A minibinder against a DUF4082 domain

The binder covered a surface of beta strands and adjoining loops on a DUF4082 domain-containing protein from Chloroflexi bacterium RBG_16_56_11.

Target sequence: MVTFGLSSIEGSADESPNYLNAMRFQNTAGTGNLVKLEILIDDISPTGNVRMGIYADNNGSPGSRLLDAGEVNVSNGWVGSSGLNLPVTQGTYYWLVFVLQSTNRVSGRTGQPANSHHWYYYAYNALPSPYNVNGTDHGSSDAQWAMRATVSVGP

Starting binder, 68 residues: SEEEEEEEEGRRKFEELLESYKATGGKGDPDKYFDAASAIARKHFPRRPFFAFKQFQHAFNRLFEELQ

A model of the two together, with the target as the first chain:
């Protein structure tokens, strides 16, 4: 089991509900089956739920939904879903995506690749397919929230 | 202290970025402002750069809404 994503953080900050956040990562873990997807929560009083998923890379922007990892209750630490089944390829870029139901502090860092974090307003709901920016409340930056995926490497 | 002076300079640079965006009437590219703010956060707020960046982003988003 090998992970890819963001584990080396600078700290934590509040994230508002109803933003579909996508963070871009190259799969450095290996070719295999993606089995777990997690977000790092660091809140005094974690509350509500989070929905997560994995989206394909469309020339440096988030594209089609590859996996809906569903909803889990927010708690402190690495929280997410296991028992997932998504074939992934070493060296391919994937977008790790979440939307919060309530405000929670999430860990993260600055200084990641340019435009490797996209967001737009998306009322808390089942994840859309595709990732489809709309409205005026959206953007991108080189600051990412801490998410990681676990890959069972091999055929 | 040196830390307080460094952070004061960082806050001043954030304010300059916000004023620059305001001068565009909300027509500037937000991503360029976030990239600049990320660099300011790392240089001037080394103990909590991610928090400083997010404080800027919240202020920027309020200004963005005002300019719509």
């Amino acid at each position: 089991m090998v992970t890819f994503g963001l584990s080396s953080i600078e700290g934590s900050a509040d994230e508002s509900p109803n933003y579909l956040n996508a963070m871009r990562f190259q799969n450095t873990a290996g070719t295999g089956n993606l089995v777990k997807l997690e977000i790092l929560i660091d809140d005094i009083s974690p509350t509500g739920n989070v929905r997560m998923g994995i989206y394909a890379d469309n020339n440096g922007s988030p594209g089609s939904r590859l996996l809906d990892a569903g909803e889990v209750n927010v708690s402190n630490g690495w929280v997410g879903s296991s028992g997932l089944n998504l074939p992934v390829t070493q060296g391919t870029y994937y977008w790790l995506v979440f939307v919060l139901q309530s405000t929670n502090r999430v860990s993260g860092r600055t200084g990641q690749p340019a435009n490797s974090h996209h967001w737009y307003y998306y009322a808390y709901n089942a994840l859309p397919s595709p990732y489809n920016v709309n409205g005026t409340d959206h953007g991108s930056s080189d600051a990412q929230w801490a998410m990681r995926a676990t890959v069972s490497v091999g055929p | 202290s040196e830390e307080e002076e460094e952070e004061e300079e960082g806050r001043r640079k954030f304010e300059e970025l916000l004023e620059s965006y305001k001068a565009t009437g909300g027509k500037g590219d937000p991503d360029k402002y976030f990239d600049a703010a990320s660099a300011i956060a790392r240089k001037h707020f080394p103990r909590r750069p991610f928090f400083a960046f997010k404080q800027f982003q919240h202020a920027f988003n309020r200004l963005f809404e005002e300019l719509q």

The binder's second and third helices faced this surface, which mixed small residues (S12, A13, G108), tryptophans (W119, W145) and acids (E10, D137, D142). All structures were modelled, and every verdict on binding was a prediction from those models, never a measurement. Each variant was compared with the template, the best design so far. Mutated residues below are the binder's, and their contact partners are the target's.

Variant 1. R42Y+P49L+F51H changed an arginine that lay against target T110 and G111 and formed a salt bridge with D142, a proline resting on E10, and a phenylalanine grazing S12. The predicted effect was a far looser hold. The model could not place this binder reliably. Tyrosine has no positive charge to offer D142, which may have mattered, though the three mutations could not be separated.

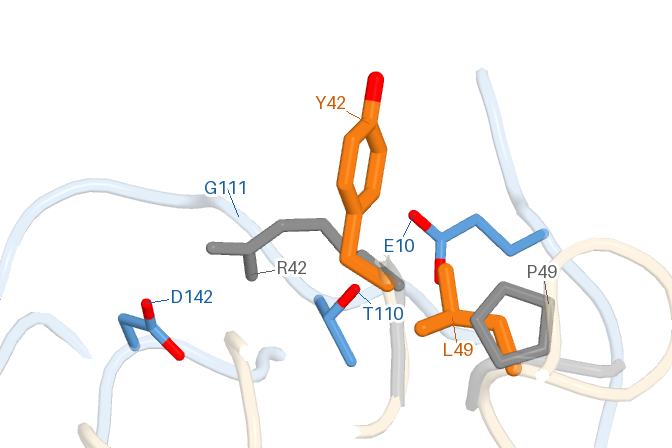
R42Y and P49L laid onto the template's pose near target E10, T110, G111 and D142, with old side chains gray, new ones orange and target residues blue. Each close-up shows one of several predicted models, with close polar atoms joined by dashes; the discussion ignores those that don't recur across predictions.

Variant 2. In P49T+F53R+H58Y, the proline had touched target E10, F53 had sat against T110 and A143, and H58 had brushed D14. Put simply, the binder was predicted to stick far less tightly. Its position became uncertain. Arginine plausibly suited the small, uncharged partners of F53 poorly, but threonine or tyrosine could also have contributed.

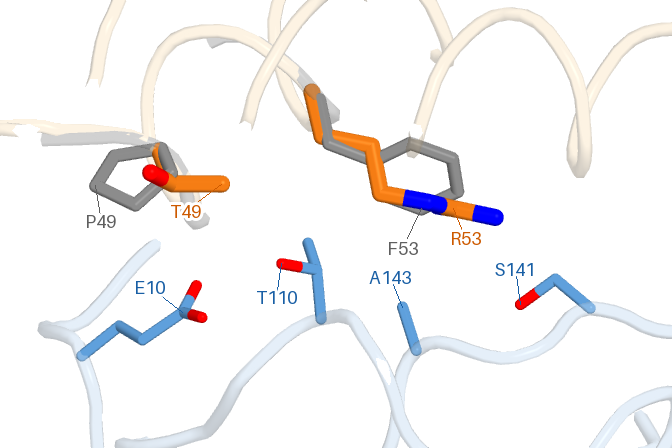
F53R and P49T laid onto the template's pose, beside target E10, T110, S141 and A143.

Variant 3. S38G+R42Y+P49K altered both residues that bonded to target D142, along with the proline next to E10. Swapping these in left a far weaker predicted binder, with no dependable docked arrangement. Neither glycine nor tyrosine could reproduce the original hydrogen bond and salt bridge, and glycine tends to destabilize helices. A lysine near acidic E10 did not rescue the combination.

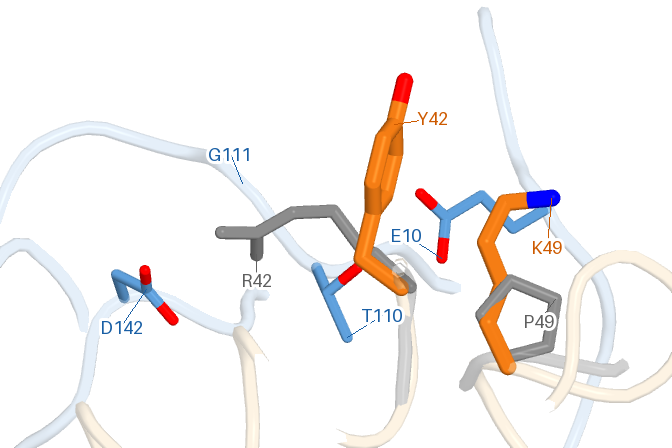
R42Y and P49K laid onto the template's pose, near target E10, T110, G111 and D142.

Variant 4. D31N+P49A replaced an aspartate that hydrogen-bonded to target S140, including its backbone, and the proline against E10. The change seemed to help predicted binding greatly, and this became the template. N31 kept the backbone bond, A49 only skimmed E10 and T110, and binder F50 gained contact with target A143. Removing a negative charge may have suited this acidic surface, or alanine may have let the third helix settle better. Neither mutation was tested alone.

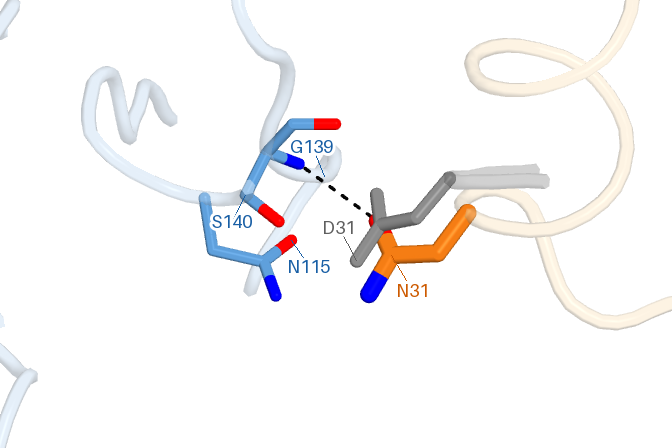
D31N with target N115, G139 and S140.

Variant 5. F50V+F64N replaced two phenylalanines. F50 had nestled among target S12, A13, S107 through T110, A143 and W145, its backbone hydrogen-bonding to E10, while F64 had leaned on H138. Once these mutations were made, the modelled grip was plainly looser than the template's. V50 reached only G11, S12, G108 and R109, and N64 had no lasting partner. Valine was probably too small for the space, and a new salt bridge from binder K54 to target E15 did not compensate.

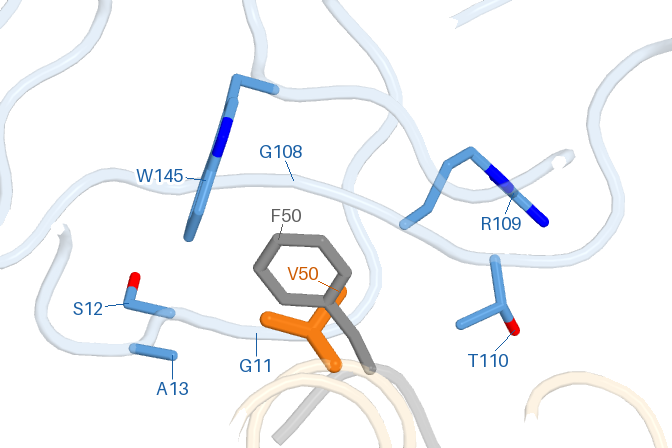
F50V among target G11, S12, A13, G108, R109, T110 and W145.

Variant 6. F34Q+E65S changed a ring lying against target W119 and a glutamate that, in this template, hydrogen-bonded to Y19 and H138. This binder was expected to bind far less avidly than the template. No trustworthy complex emerged. Glutamine would cover a tryptophan less well than phenylalanine does, and serine might fall short of the glutamate's partners, so either loss could have counted.

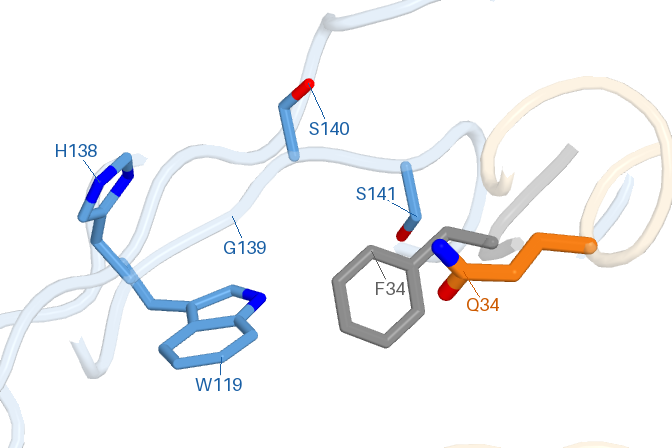
F34Q near target W119, H138, G139, S140 and S141.

Variant 7. K32P+F51L+F64Y involved a lysine with no regular target partner, a phenylalanine just reaching S12 and A13, and the ring against H138. The computed effect was a plainly looser hold. P32 still had no partner, L51 grazed only S12, and Y64 made no consistent contact. Proline lacks the backbone hydrogen that a helix needs, so it may have disturbed the second helix beside binder N31.

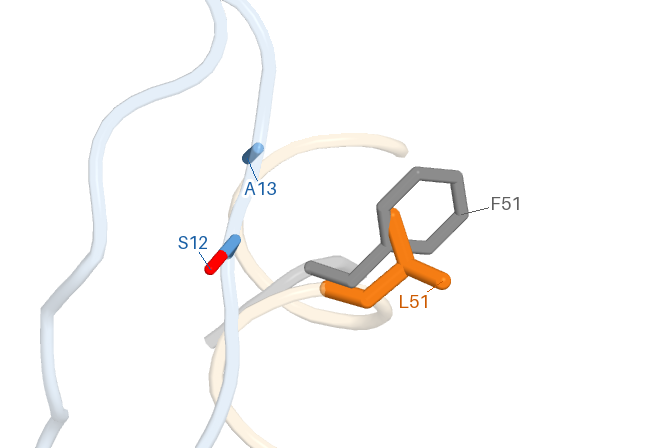
F51L beside target S12 and A13.

Variant 8. A49M+F64Y enlarged the alanine skimming target E10 and T110 and added a hydroxyl to the ring against H138. In short, the pair was predicted to make the binder stick far less tightly. The model found no convincing placement. F64Y had not had that consequence in variant 7, so suspicion fell on methionine, which may have crowded the spot next to binder F50.

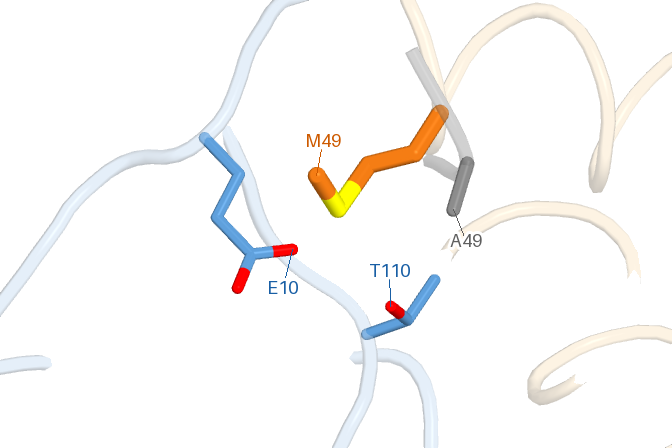
A49M next to target E10 and T110.

Variant 9. F34V+A49G shrank both the residue covering target W119 and the alanine near E10 and T110. These substitutions left a much weaker binder in the prediction, and its docking was unresolved. Valine offers less surface to a tryptophan, and both new residues favor helices less than those they replaced. Lost packing and a less stable fold were both plausible.

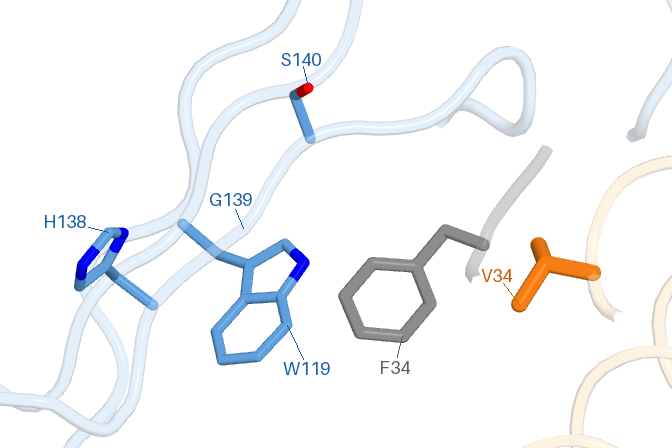
F34V with target W119, H138, G139 and S140.

Variant 10. R42T+Q57W exchanged the arginine paired with target D142 and a glutamine lying along W119. The change seemed to hurt badly in the model, which could not settle on a bound position. Threonine could not supply the salt bridge, and tryptophan may have been too bulky where binder F34 already occupied part of W119.

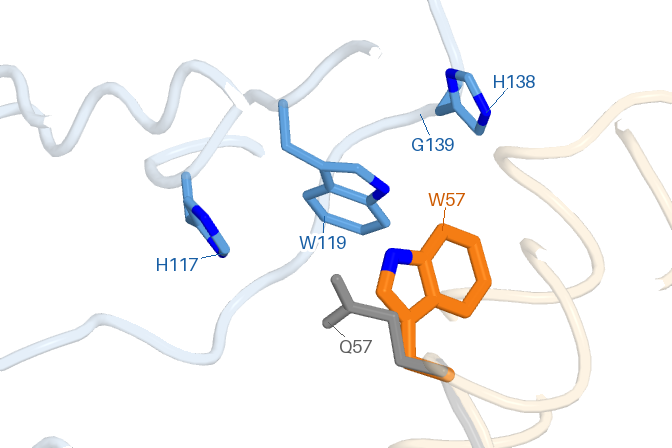
Q57W laid onto the template's pose, near target H117, W119, H138 and G139.

Variant 11. R12K+F51L+F64Y changed a first-helix arginine with no stable target contact, the ring brushing target S12 and A13, and the ring on H138. With these made, the predicted grip was about as tight as the template's, and the template was kept. K12 remained uninvolved, L51 retained both light contacts, and Y64 grazed T136. Binder R42 gained a hydrogen bond to target T110, while binder F50 lost A143. Because variant 7 shared F51L+F64Y, its decline now pointed toward K32P.

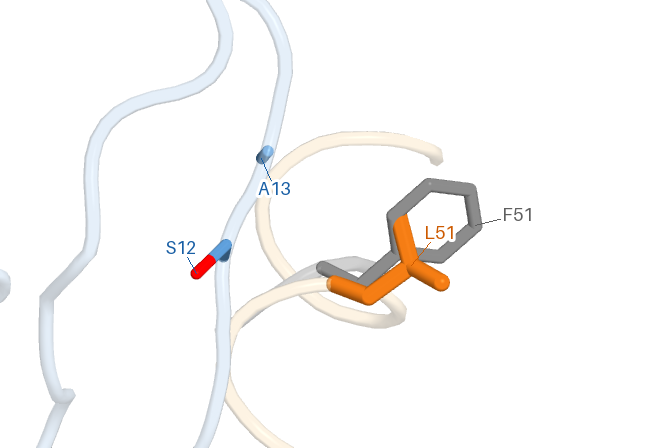
F51L alongside target S12 and A13.

Variant 12. F50L+E65Q replaced the ring seated between target S12, G108, W145 and their neighbors, and the glutamate bonded to Y19 and H138. The resulting binder was predicted to bind far less avidly. L50 touched only S12, A13 and G108. Q65 hydrogen-bonded to D137 instead, and binder K54 again paired with target E15. Like valine, leucine missed W145 and lost the backbone bond to E10, suggesting that greasiness alone could not replace a broad, flat ring, although E65Q may have shared responsibility.

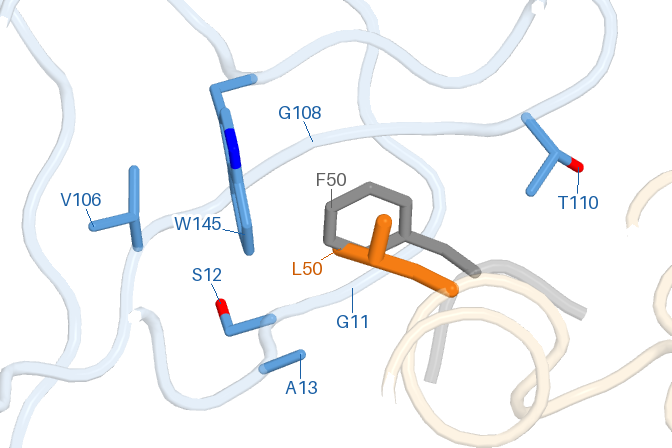
F50L among target G11, S12, A13, V106, G108, T110 and W145.

Variant 13. K54I+F60L+F64Y changed a lysine stretched over target A13 and W145, a phenylalanine with no persistent target partner, and the ring on H138. The predicted effect was a plainly tighter hold, and this became the template. I54 kept both of the lysine's partners, L60 stayed off the interface, and Y64 brushed D137. Binder F51 now rested on target A13, and binder H58 hydrogen-bonded to target E15. Isoleucine plausibly matched the nonpolar patch without bringing a charge, but its contribution was not isolated.

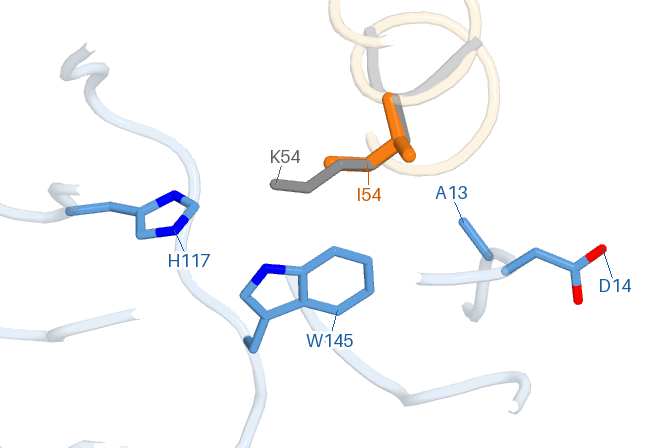
K54I with target A13, D14, H117 and W145.

Variant 14. F34M+S38N+F51M altered the residues meeting target W119, D142 and A13, respectively. Put simply, the modelled binder stuck far less tightly. Its orientation could not be established. Flexible methionines may have been poor substitutes for rigid rings, and asparagine may have been too long to reproduce serine's bond to D142.

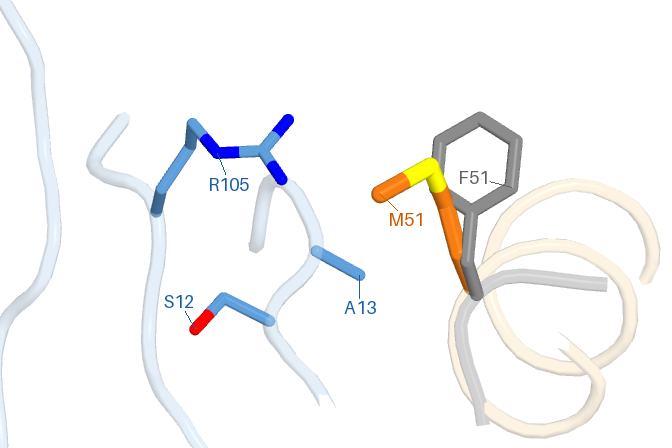
F51M near target S12, A13 and R105.

Variant 15. F34W+I54L+E65K changed the ring on target W119, the isoleucine against A13 and W145, and a glutamate that now sat near the like charge of D137. Introducing them gave a far weaker predicted binder, without a credible bound structure. Lysine should have relieved the repulsion, but any benefit was hidden. Tryptophan may have been too large for position 34, although no new contacts were available to confirm this.

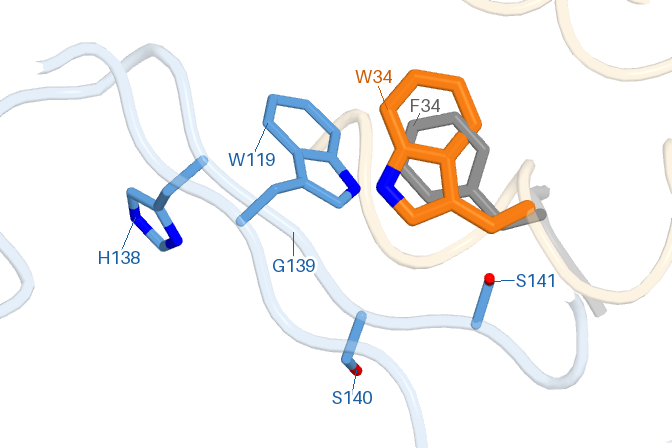
F34W beside target W119, H138, G139, S140 and S141.

Variant 16. F50Q+F51N+I54A replaced three nonpolar residues that all touched target A13, with F50 and I54 also meeting W145. The change seemed to hurt predicted binding severely, and the model lost any clear placement. Two polar amides and a small alanine probably left too little hydrophobic surface to cover this patch.

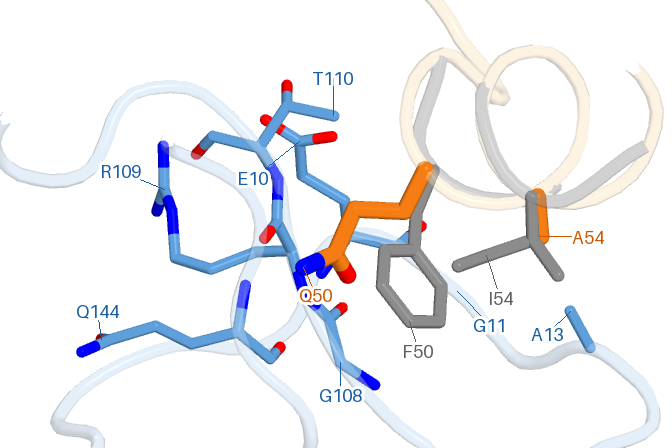
F50Q and I54A laid onto the template's pose, near target E10, G11, A13, G108, R109, T110 and Q144.

The best design was variant 13, carrying D31N+P49A+K54I+F60L+F64Y. Its predicted binding was far better than the starting binder's, and its interface was modelled with confidence.

Final binder: SEEEEEEEEGRRKFEELLESYKATGGKGDPNKYFDAASAIARKHFPRRAFFAFIQFQHALNRLYEELQ

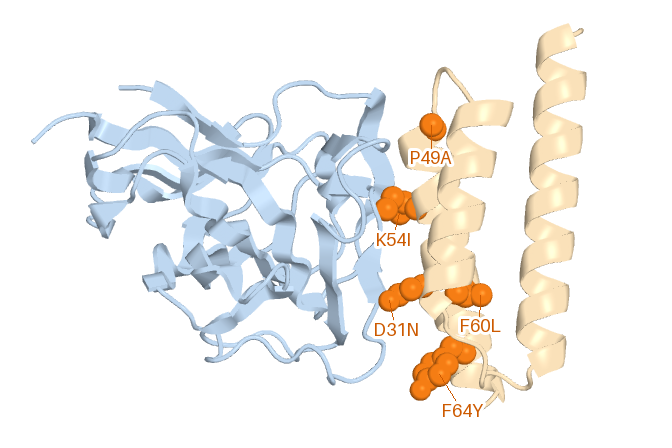
The whole final complex, with the target pale blue, the binder pale orange and side chains that differ from the start as orange spheres.

For this target, the predictions favored a nonpolar center on the binder's third helix: phenylalanine at 50 reaching from target S12 and G108 to W145, isoleucine at 54 over A13 and W145, and phenylalanines at 51 and 53 alongside, though leucine appeared tolerable at 51. They favored binder F34 and Q57 against target W119. The preferred polar contacts ran from binder N31 to target S140, S38 and R42 to D142, and H58 to E15. Position 49 did best as alanine, small but helix-forming, while 64 accepted either phenylalanine or tyrosine.

Because mutations always came in groups, the warnings remained inferences. The predictions argued against shrinking F50, replacing F34 with either smaller or larger residues, removing the positive charge at 42, adding bulk at 49, and putting proline into the second helix at 32.